# Nanobody variants against UPF0102 protein SAMN04487977_10139

The target was UPF0102 protein SAMN04487977_10139, from Spirochaetota.

Target sequence: MNTKQIGDNGENRAVEYLISNGFAIIERNWRTKGGEVDIIAFKNDTIVFVEVKTLPNGTIDMIQRELNYQKRQRIIKTSKRFLLKHRQYSNSYIRFDVIVIDMPGLEPVYHIENAFTE

Starting nanobody, numbered sequentially along its chain: EVQLVESGGGVVQPGGSLRLSCAASGFTDSNGIMAWYRQAAGIERELIASISSSGVIYYVDSVKGRFTISRDNSENTMYLQMNSLRAEDTGLYYCARIDLSRSAKDYWGQGTLVTVSS

A model of the two together, with the target as the first chain:
Amino acid sequence: MNTKQIGDNGENRAVEYLISNGFAIIERNWRTKGGEVDIIAFKNDTIVFVEVKTLPNGTIDMIQRELNYQKRQRIIKTSKRFLLKHRQYSNSYIRFDVIVIDMPGLEPVYHIENAFTE
Amino acid sequence: EVQLVESGGGVVQPGGSLRLSCAASGFTDSNGIMAWYRQAAGIERELIASISSSGVIYYVDSVKGRFTISRDNSENTMYLQMNSLRAEDTGLYYCARIDLSRSAKDYWGQGTLVTVSS
């Protein structure tokens, strides 16, 4: 399974997890010139921008390296562009989450709520 | 106010055993990942074992079968039983609580020294 197929499989599993936990999926793979967000979801007046990481050979230390400062800033910038185009969410709470897939030492789908803030 | 205090380090011969303890205090929840790290002289800290809040355990390959991590949530204490110790196990052993949410602050103990020498 190549890198793209592994990422797509992890993203599909993250979507299934979110739906089963009461989230509505607004968008997948939202892209701008400056970045992308893997999943945009909604629950309880909160819009959640989700990054999915499949780490079958990873450790908990690698999660912070996989989500470095520049990556976080790109996600934040891209999320702001989404909100500008979708003004119905202007009064919603905003959250940035990470879902980790298949990392040893964690559950197979591991949801990190509030993984970072602006 | 948050503290992690390691104990149980010492000097042992190869093949010997030690049991490390990590007492945690000042935490408001039990959701973090508890971990043991080891630092040998001149080397970066290495994750050697961790246990998630739901009990999922990780060991680095070099300690599998020799070390056992456990967690007593009622006492907020984590243990590392170290058997069949080798010279390369010598190092400073740190207890850590890793909170993956909110640019989260990891908490570290000051370390307990383990010396394996003939």

All structures and outcomes were computed from models of the binding interface, not measured.

Mutant 1. The p.Tyr58Asn mutation was predicted to leave the binder far less able to bind the target. In CDR2, Tyr58 had rested against target Pro104, whereas the mutant could not be placed reliably. A short polar amide probably could not replace the broad face that an aromatic ring offers a proline.

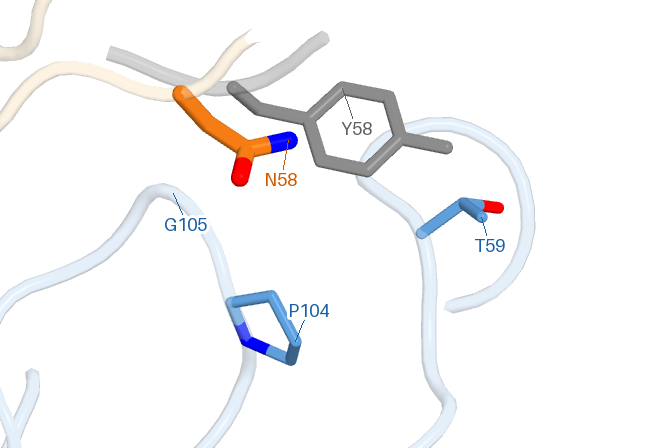
The p.Tyr58Asn site with target Thr59, Pro104 and Gly105, showing the old side chain in gray, the new in orange and target residues in blue. In every panel, a dashed line is a polar contact in that particular model; the description keeps to bonds found in a majority of the models.

Mutant 2. The p.Tyr58Leu mutation was computed to be unfavorable for binding. Again, no dependable model showed what replaced the contact with target Pro104. The setback was smaller than with asparagine, suggesting that a nonpolar side chain supplied only part of what the ring did.

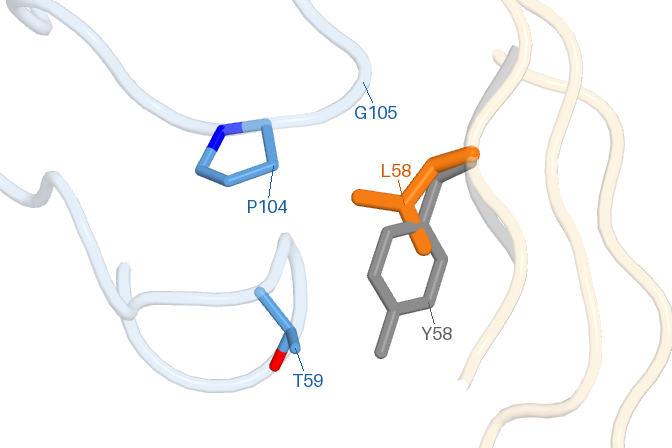
The p.Tyr58Leu mutant laid onto the earlier pose, with target Thr59, Pro104 and Gly105.

Mutant 3. Set against the starting design, p.Val56Asn gave a much weaker predicted binder. Val56 in CDR2 had lain along the target loop at Gly105, Leu106 and Glu107. The mutant's placement was uncertain, but burying an amide against this loop would plausibly cost more than burying valine.

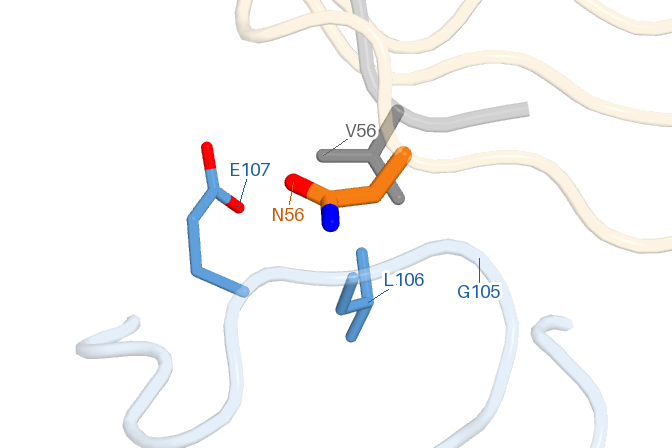
The p.Val56Asn site with target Gly105, Leu106 and Glu107.

Mutant 4. With p.Arg102Tyr, modelled recognition of the target was better. Arg102 in CDR3 had touched target Asn114 and shared a backbone hydrogen bond with it. Tyrosine instead paired its backbone with target Ala115 and lay against target Arg72 and Phe116. An uncharged side chain may have suited the neighborhood of that arginine better. This became the best design so far.

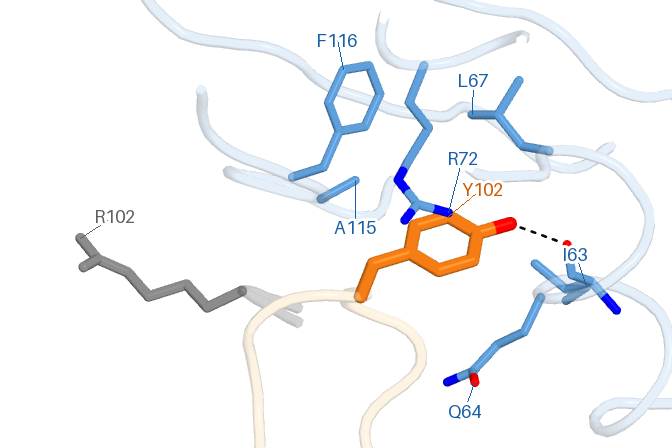
The p.Arg102Tyr site, with the old binder laid onto the new pose, near target Arg72, Ala115 and Phe116.

Mutant 5. The complex bearing p.Gly32Ala was expected to be about as tight as that of the best design so far. Neither residue at this CDR1 position made lasting contact with the target. Binder Leu100 lost its contact with target Ile63 at no evident cost, and Gly32 was kept.

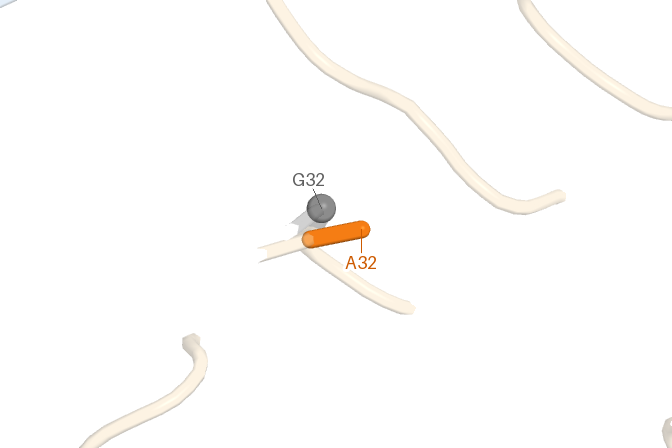
The p.Gly32Ala site, with no target residue near enough to draw.

Mutant 6. The p.Ser101Pro mutation was predicted to leave the nanobody much less able to bind. Ser101 in CDR3 had hydrogen-bonded to the backbone of target Asn114, and the mutant yielded no trustworthy pose. Proline lacks both a hydroxyl and a backbone NH and restricts the chain, any of which could have disturbed pairing with the target.

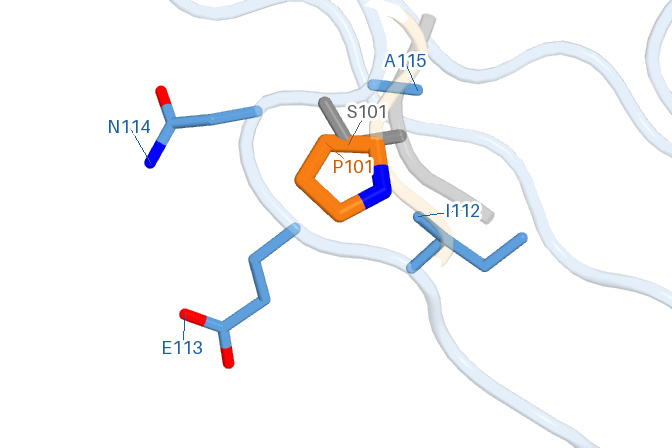
The p.Ser101Pro site with target Ile112, Glu113, Asn114 and Ala115.

Mutant 7. Together, p.Leu100Val and p.Tyr102Phe were computed to be highly unfavorable for binding. Leu100 in CDR3 had reached target Ile60, Ile63, Tyr110 and Ile112, but the shorter valine met only Ile63 and Ile112. Phe102 kept tyrosine's contacts and added target Gln64 and Leu67. An underfilled hydrophobic patch was a plausible cause, although neither mutation was tested alone.

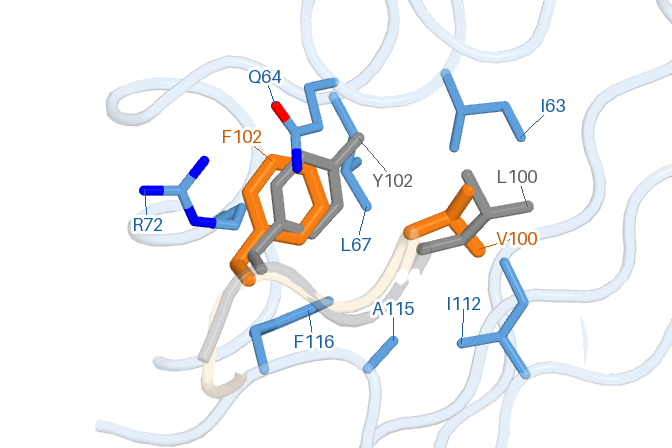
The p.Leu100Val and p.Tyr102Phe sites with target Ile63, Gln64, Leu67, Arg72, Ile112 and Phe116.

Mutant 8. Compared with the best design so far, p.Tyr102Ile gave a roughly equivalent predicted binder. Isoleucine kept the backbone bond to target Ala115 and the contact with target Arg72, exchanging target Phe116 for Leu67. Binder Tyr58 also gained target Thr59. A ring therefore seemed dispensable at position 102, though tyrosine was retained.

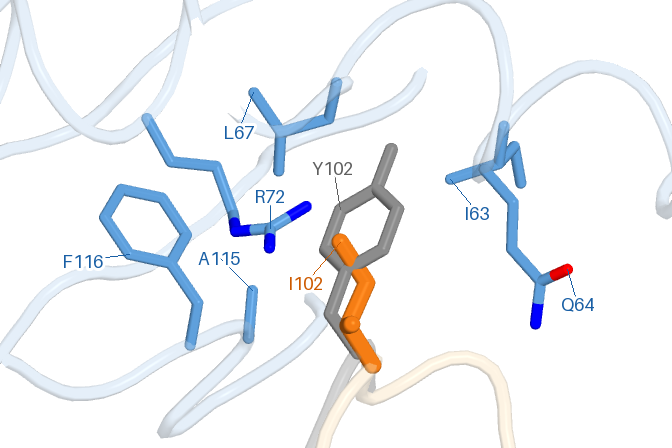
The p.Tyr102Ile site with target Leu67, Arg72, Ala115 and Phe116.

Mutant 9. With p.Leu100Phe and p.Tyr102Phe, modelled recognition was far poorer. Phe100 added target Leu106 to leucine's contacts, and Phe102 again added target Gln64 and Leu67. Binder Tyr58 gained target Gly105, while binder Ile33 lost target Leu106. The wider contacts did not explain the result. Crowding at position 100 was possible, but so was a penalty from Phe102, which mutant 7 shared.

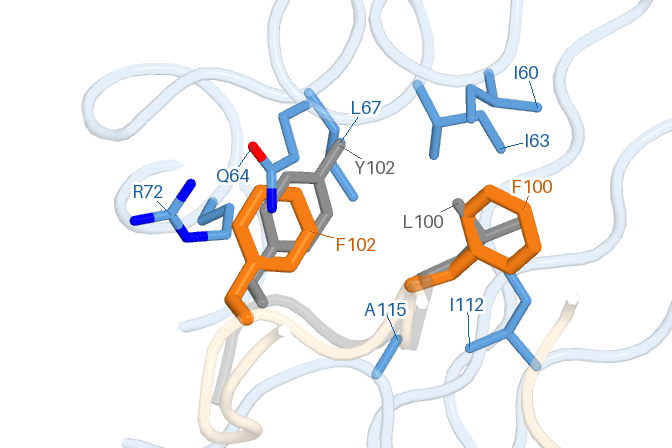
The p.Leu100Phe and p.Tyr102Phe sites with target Ile60, Ile63, Gln64, Leu67, Arg72 and Ile112.

Mutant 10. The complex bearing p.Ile33Thr was expected to be much looser than that of the best design so far. Ile33 in CDR1 had nestled against target Ile60 and Leu106, which threonine only grazed. These aliphatic residues apparently needed a larger, less polar partner.

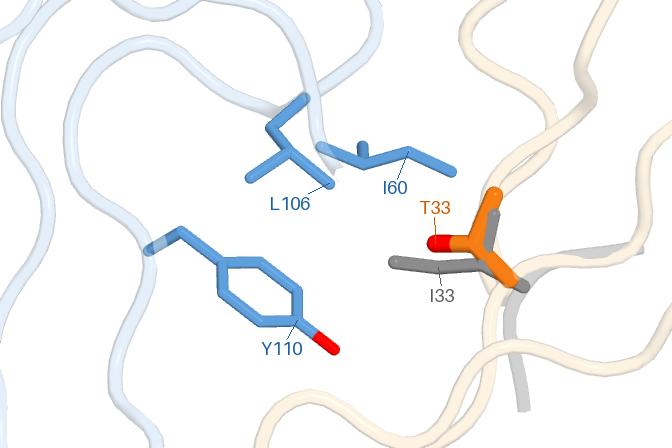
The p.Ile33Thr site with target Ile60, Leu106 and Tyr110.

Mutant 11. The pair p.Ser52Lys and p.Asp106Leu was predicted to leave the binder far less able to engage the target. Ser52 in CDR2 had only brushed target Gly105 and Glu107, as Asp106 in CDR3 had target Gln64. Lysine may have been too long for the space beside the target loop, but without a reliable pose or single mutants, the cause remained open.

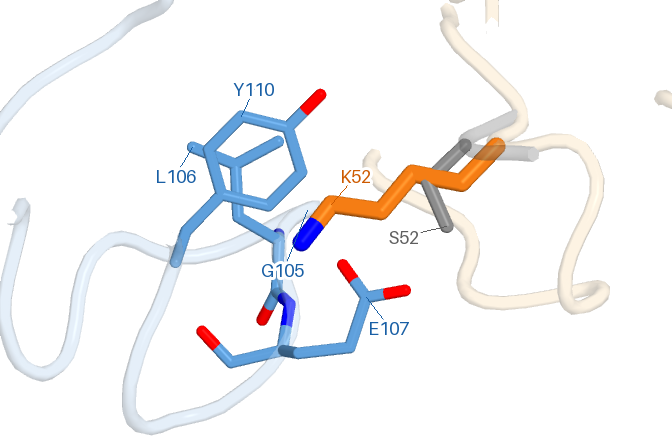
The p.Ser52Lys site, with the mutant laid onto the earlier pose, near target Gly105, Leu106, Glu107 and Tyr110.

Mutant 12. The p.Ser53Gly mutation was computed to be about neutral for binding. Ser53 in CDR2 had made only glancing contact with target Glu107, and glycine made none that persisted. Serine seemed to contribute little, but stayed in place.

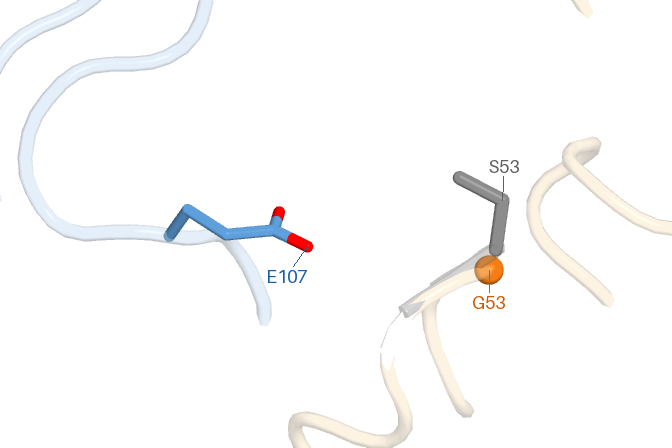
The p.Ser53Gly site with target Glu107.

Mutant 13. Set against the best design so far, p.Asp29Phe with p.Ser53His gave a stronger predicted binder. Position 29 in CDR1 had no stable target contact before or after, whereas His53 settled against target Glu107, which serine had scarcely reached. The backbone of binder Ser54 gained a hydrogen bond to that glutamate, binder Tyr58 gained target Thr59, and binder Ile33 lost target Ile60. Closer engagement of the glutamate may have helped, but the mutations were not separated. Both were carried forward.

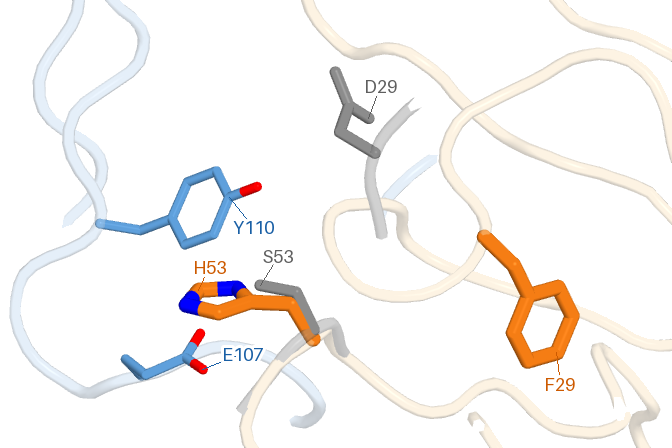
The p.Asp29Phe and p.Ser53His sites with target Glu107 and Tyr110.

Mutant 14. With p.Asp106Tyr, modelled recognition was better. Binder Asp106 had lacked a steady partner, while tyrosine hydrogen-bonded to target Asp61. A longer, neutral donor probably suited this acidic helix residue better than another carboxylate. Binder Ile33 regained target Ile60 as binder Leu47 lost it. In CDR3, Ser101 traded bonds to the target backbone at Asn114 and Ala115 for one at Glu113, and Tyr102 added a backbone bond with target Asn114. The mutation was kept.

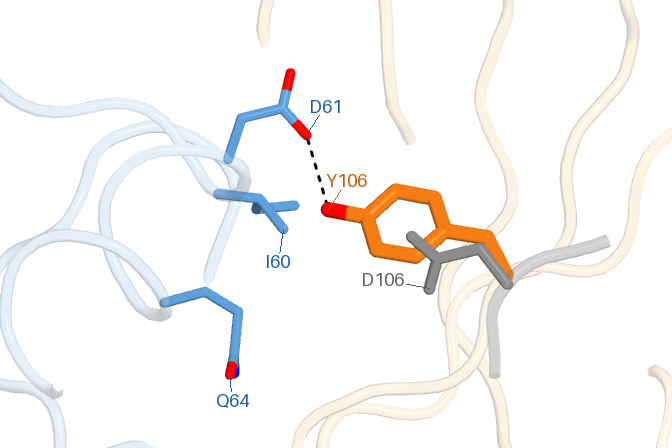
The p.Asp106Tyr site with target Ile60, Asp61 and Gln64.

Mutant 15. The complex bearing p.Ala104Leu was expected to be looser than that of the best design so far. Both residues at this CDR3 position leaned on target Gln64, so the contacts offered no explanation. Extra nonpolar bulk may have fitted poorly beside the polar glutamine.

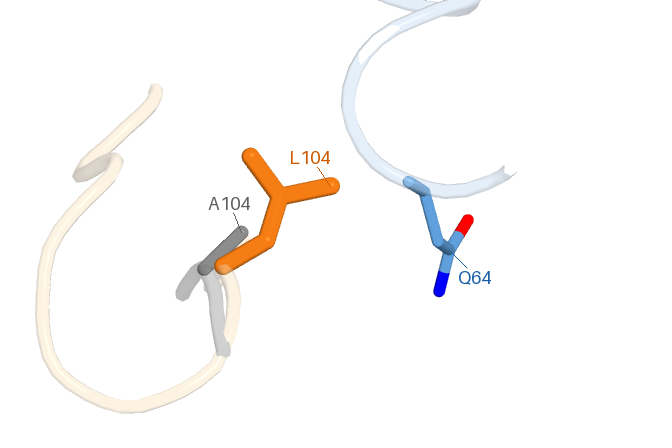
The p.Ala104Leu site with target Gln64.

Mutant 16. The p.Leu100His mutation was predicted to leave the nanobody less able to bind. Histidine kept target Ile63 and Ile112 and hydrogen-bonded to the backbone of target Ile60, but gave up target Tyr110. Binder Leu47 regained target Ile60, and binder Tyr58 lost target Thr59. The new bond probably did not repay the cost of placing a polar ring in a hydrophobic patch.

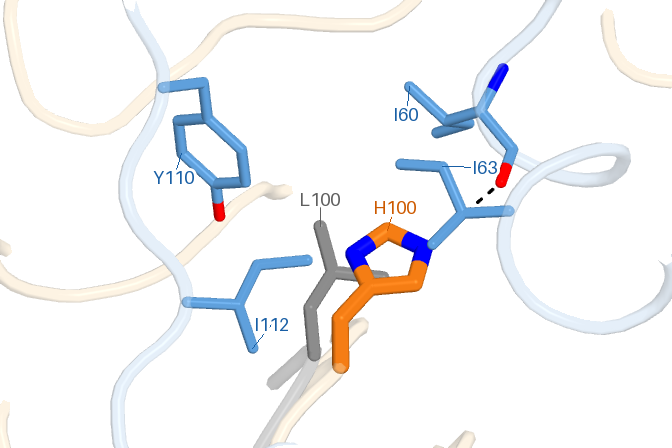
The p.Leu100His site with target Ile60, Ile63, Tyr110 and Ile112.

Mutant 17. Together, p.Tyr58Leu and p.Leu100Phe were computed to be unfavorable for binding. Leu58 touched target Gly105 instead of Thr59 and Pro104, while Phe100 added target Ile60. The backbone of binder Ser103 gained a hydrogen bond to target Gln64, but framework Tyr37 lost both its bond and its packing with target Asp61. The result agreed with mutants 2 and 9, without showing each mutation's share.

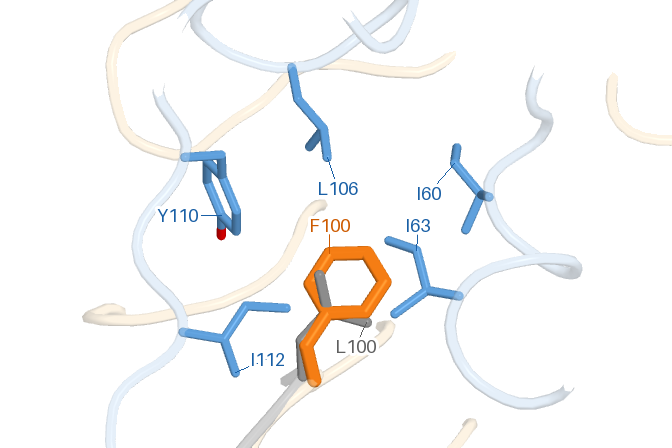
The p.Leu100Phe site with target Ile60, Ile63, Leu106, Tyr110 and Ile112.

Mutant 18. Compared with the best design so far, p.Ser103Gly gave an essentially equivalent predicted binder. Both residues at this CDR3 position paired backbone to backbone with target Ala115, an interaction that needs no side chain. Ser103 was retained.

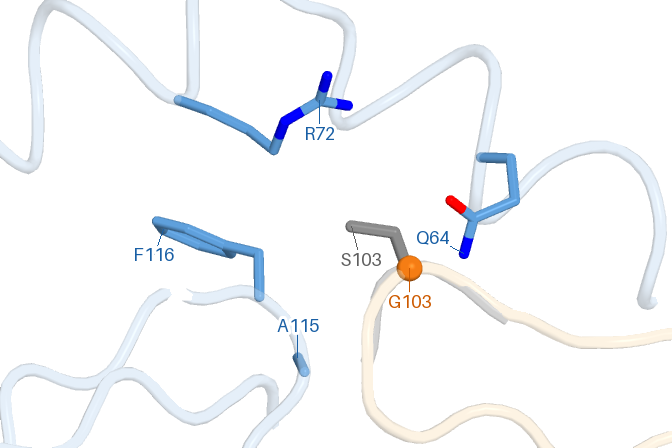
The p.Ser103Gly site with target Gln64, Arg72, Ala115 and Phe116.

The best design overall was mutant 14, which carried p.Asp29Phe, p.Ser53His, p.Arg102Tyr and p.Asp106Tyr. Its interface was modelled with confidence, and its predicted binding was far better than that of the starting design.

Final sequence: EVQLVESGGGVVQPGGSLRLSCAASGFTFSNGIMAWYRQAAGIERELIASISHSGVIYYVDSVKGRFTISRDNSENTMYLQMNSLRAEDTGLYYCARIDLSYSAKYYWGQGTLVTVSS

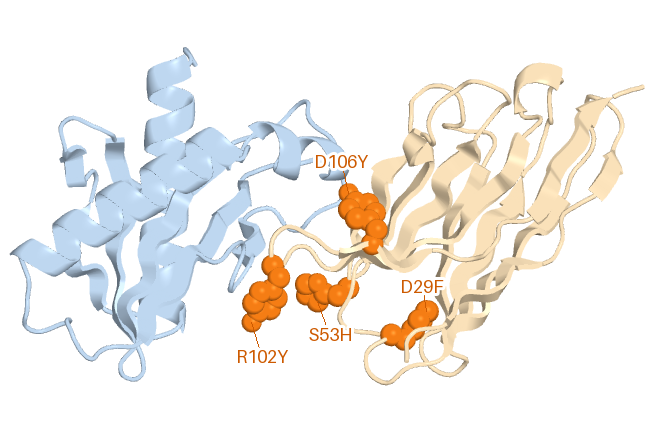
The whole final complex, with the target in pale blue, the binder in pale orange and side chains that differ from the start as orange spheres.

Against the target's hydrophobic surface, the predictions favored aliphatic binder residues: Leu100 on target Ile63, Tyr110 and Ile112, Ile33 on target Ile60 and Leu106, and Val56 along target Gly105 to Glu107. They also favored the ring of binder Tyr58 over target Thr59 and Pro104. Binder Ile98 touched target Ile60 but was never varied. At the target's acidic residues, the preferred design offered hydrogen-bond donors, with binder Tyr37 and Tyr106 meeting Asp61, and binder Ser52, His53 and Ser54 meeting Glu107.

The predictions further favored keeping binder residues 101 to 103 bonded to the target backbone from Glu113 to Ala115. Position 102 did best with a bulky, uncharged tyrosine or isoleucine, and in the final model its tyrosine lay against target Asn114 and Thr117. Position 103 tolerated glycine. On the binder, the models argued against small polar residues at 33, 56 and 58, leucine at 58 or 104, histidine at 100 and proline at 101. Valine or phenylalanine at 100, phenylalanine at 102, lysine at 52 and leucine at 106 appeared only in disfavored pairs, so their individual effects remained unresolved.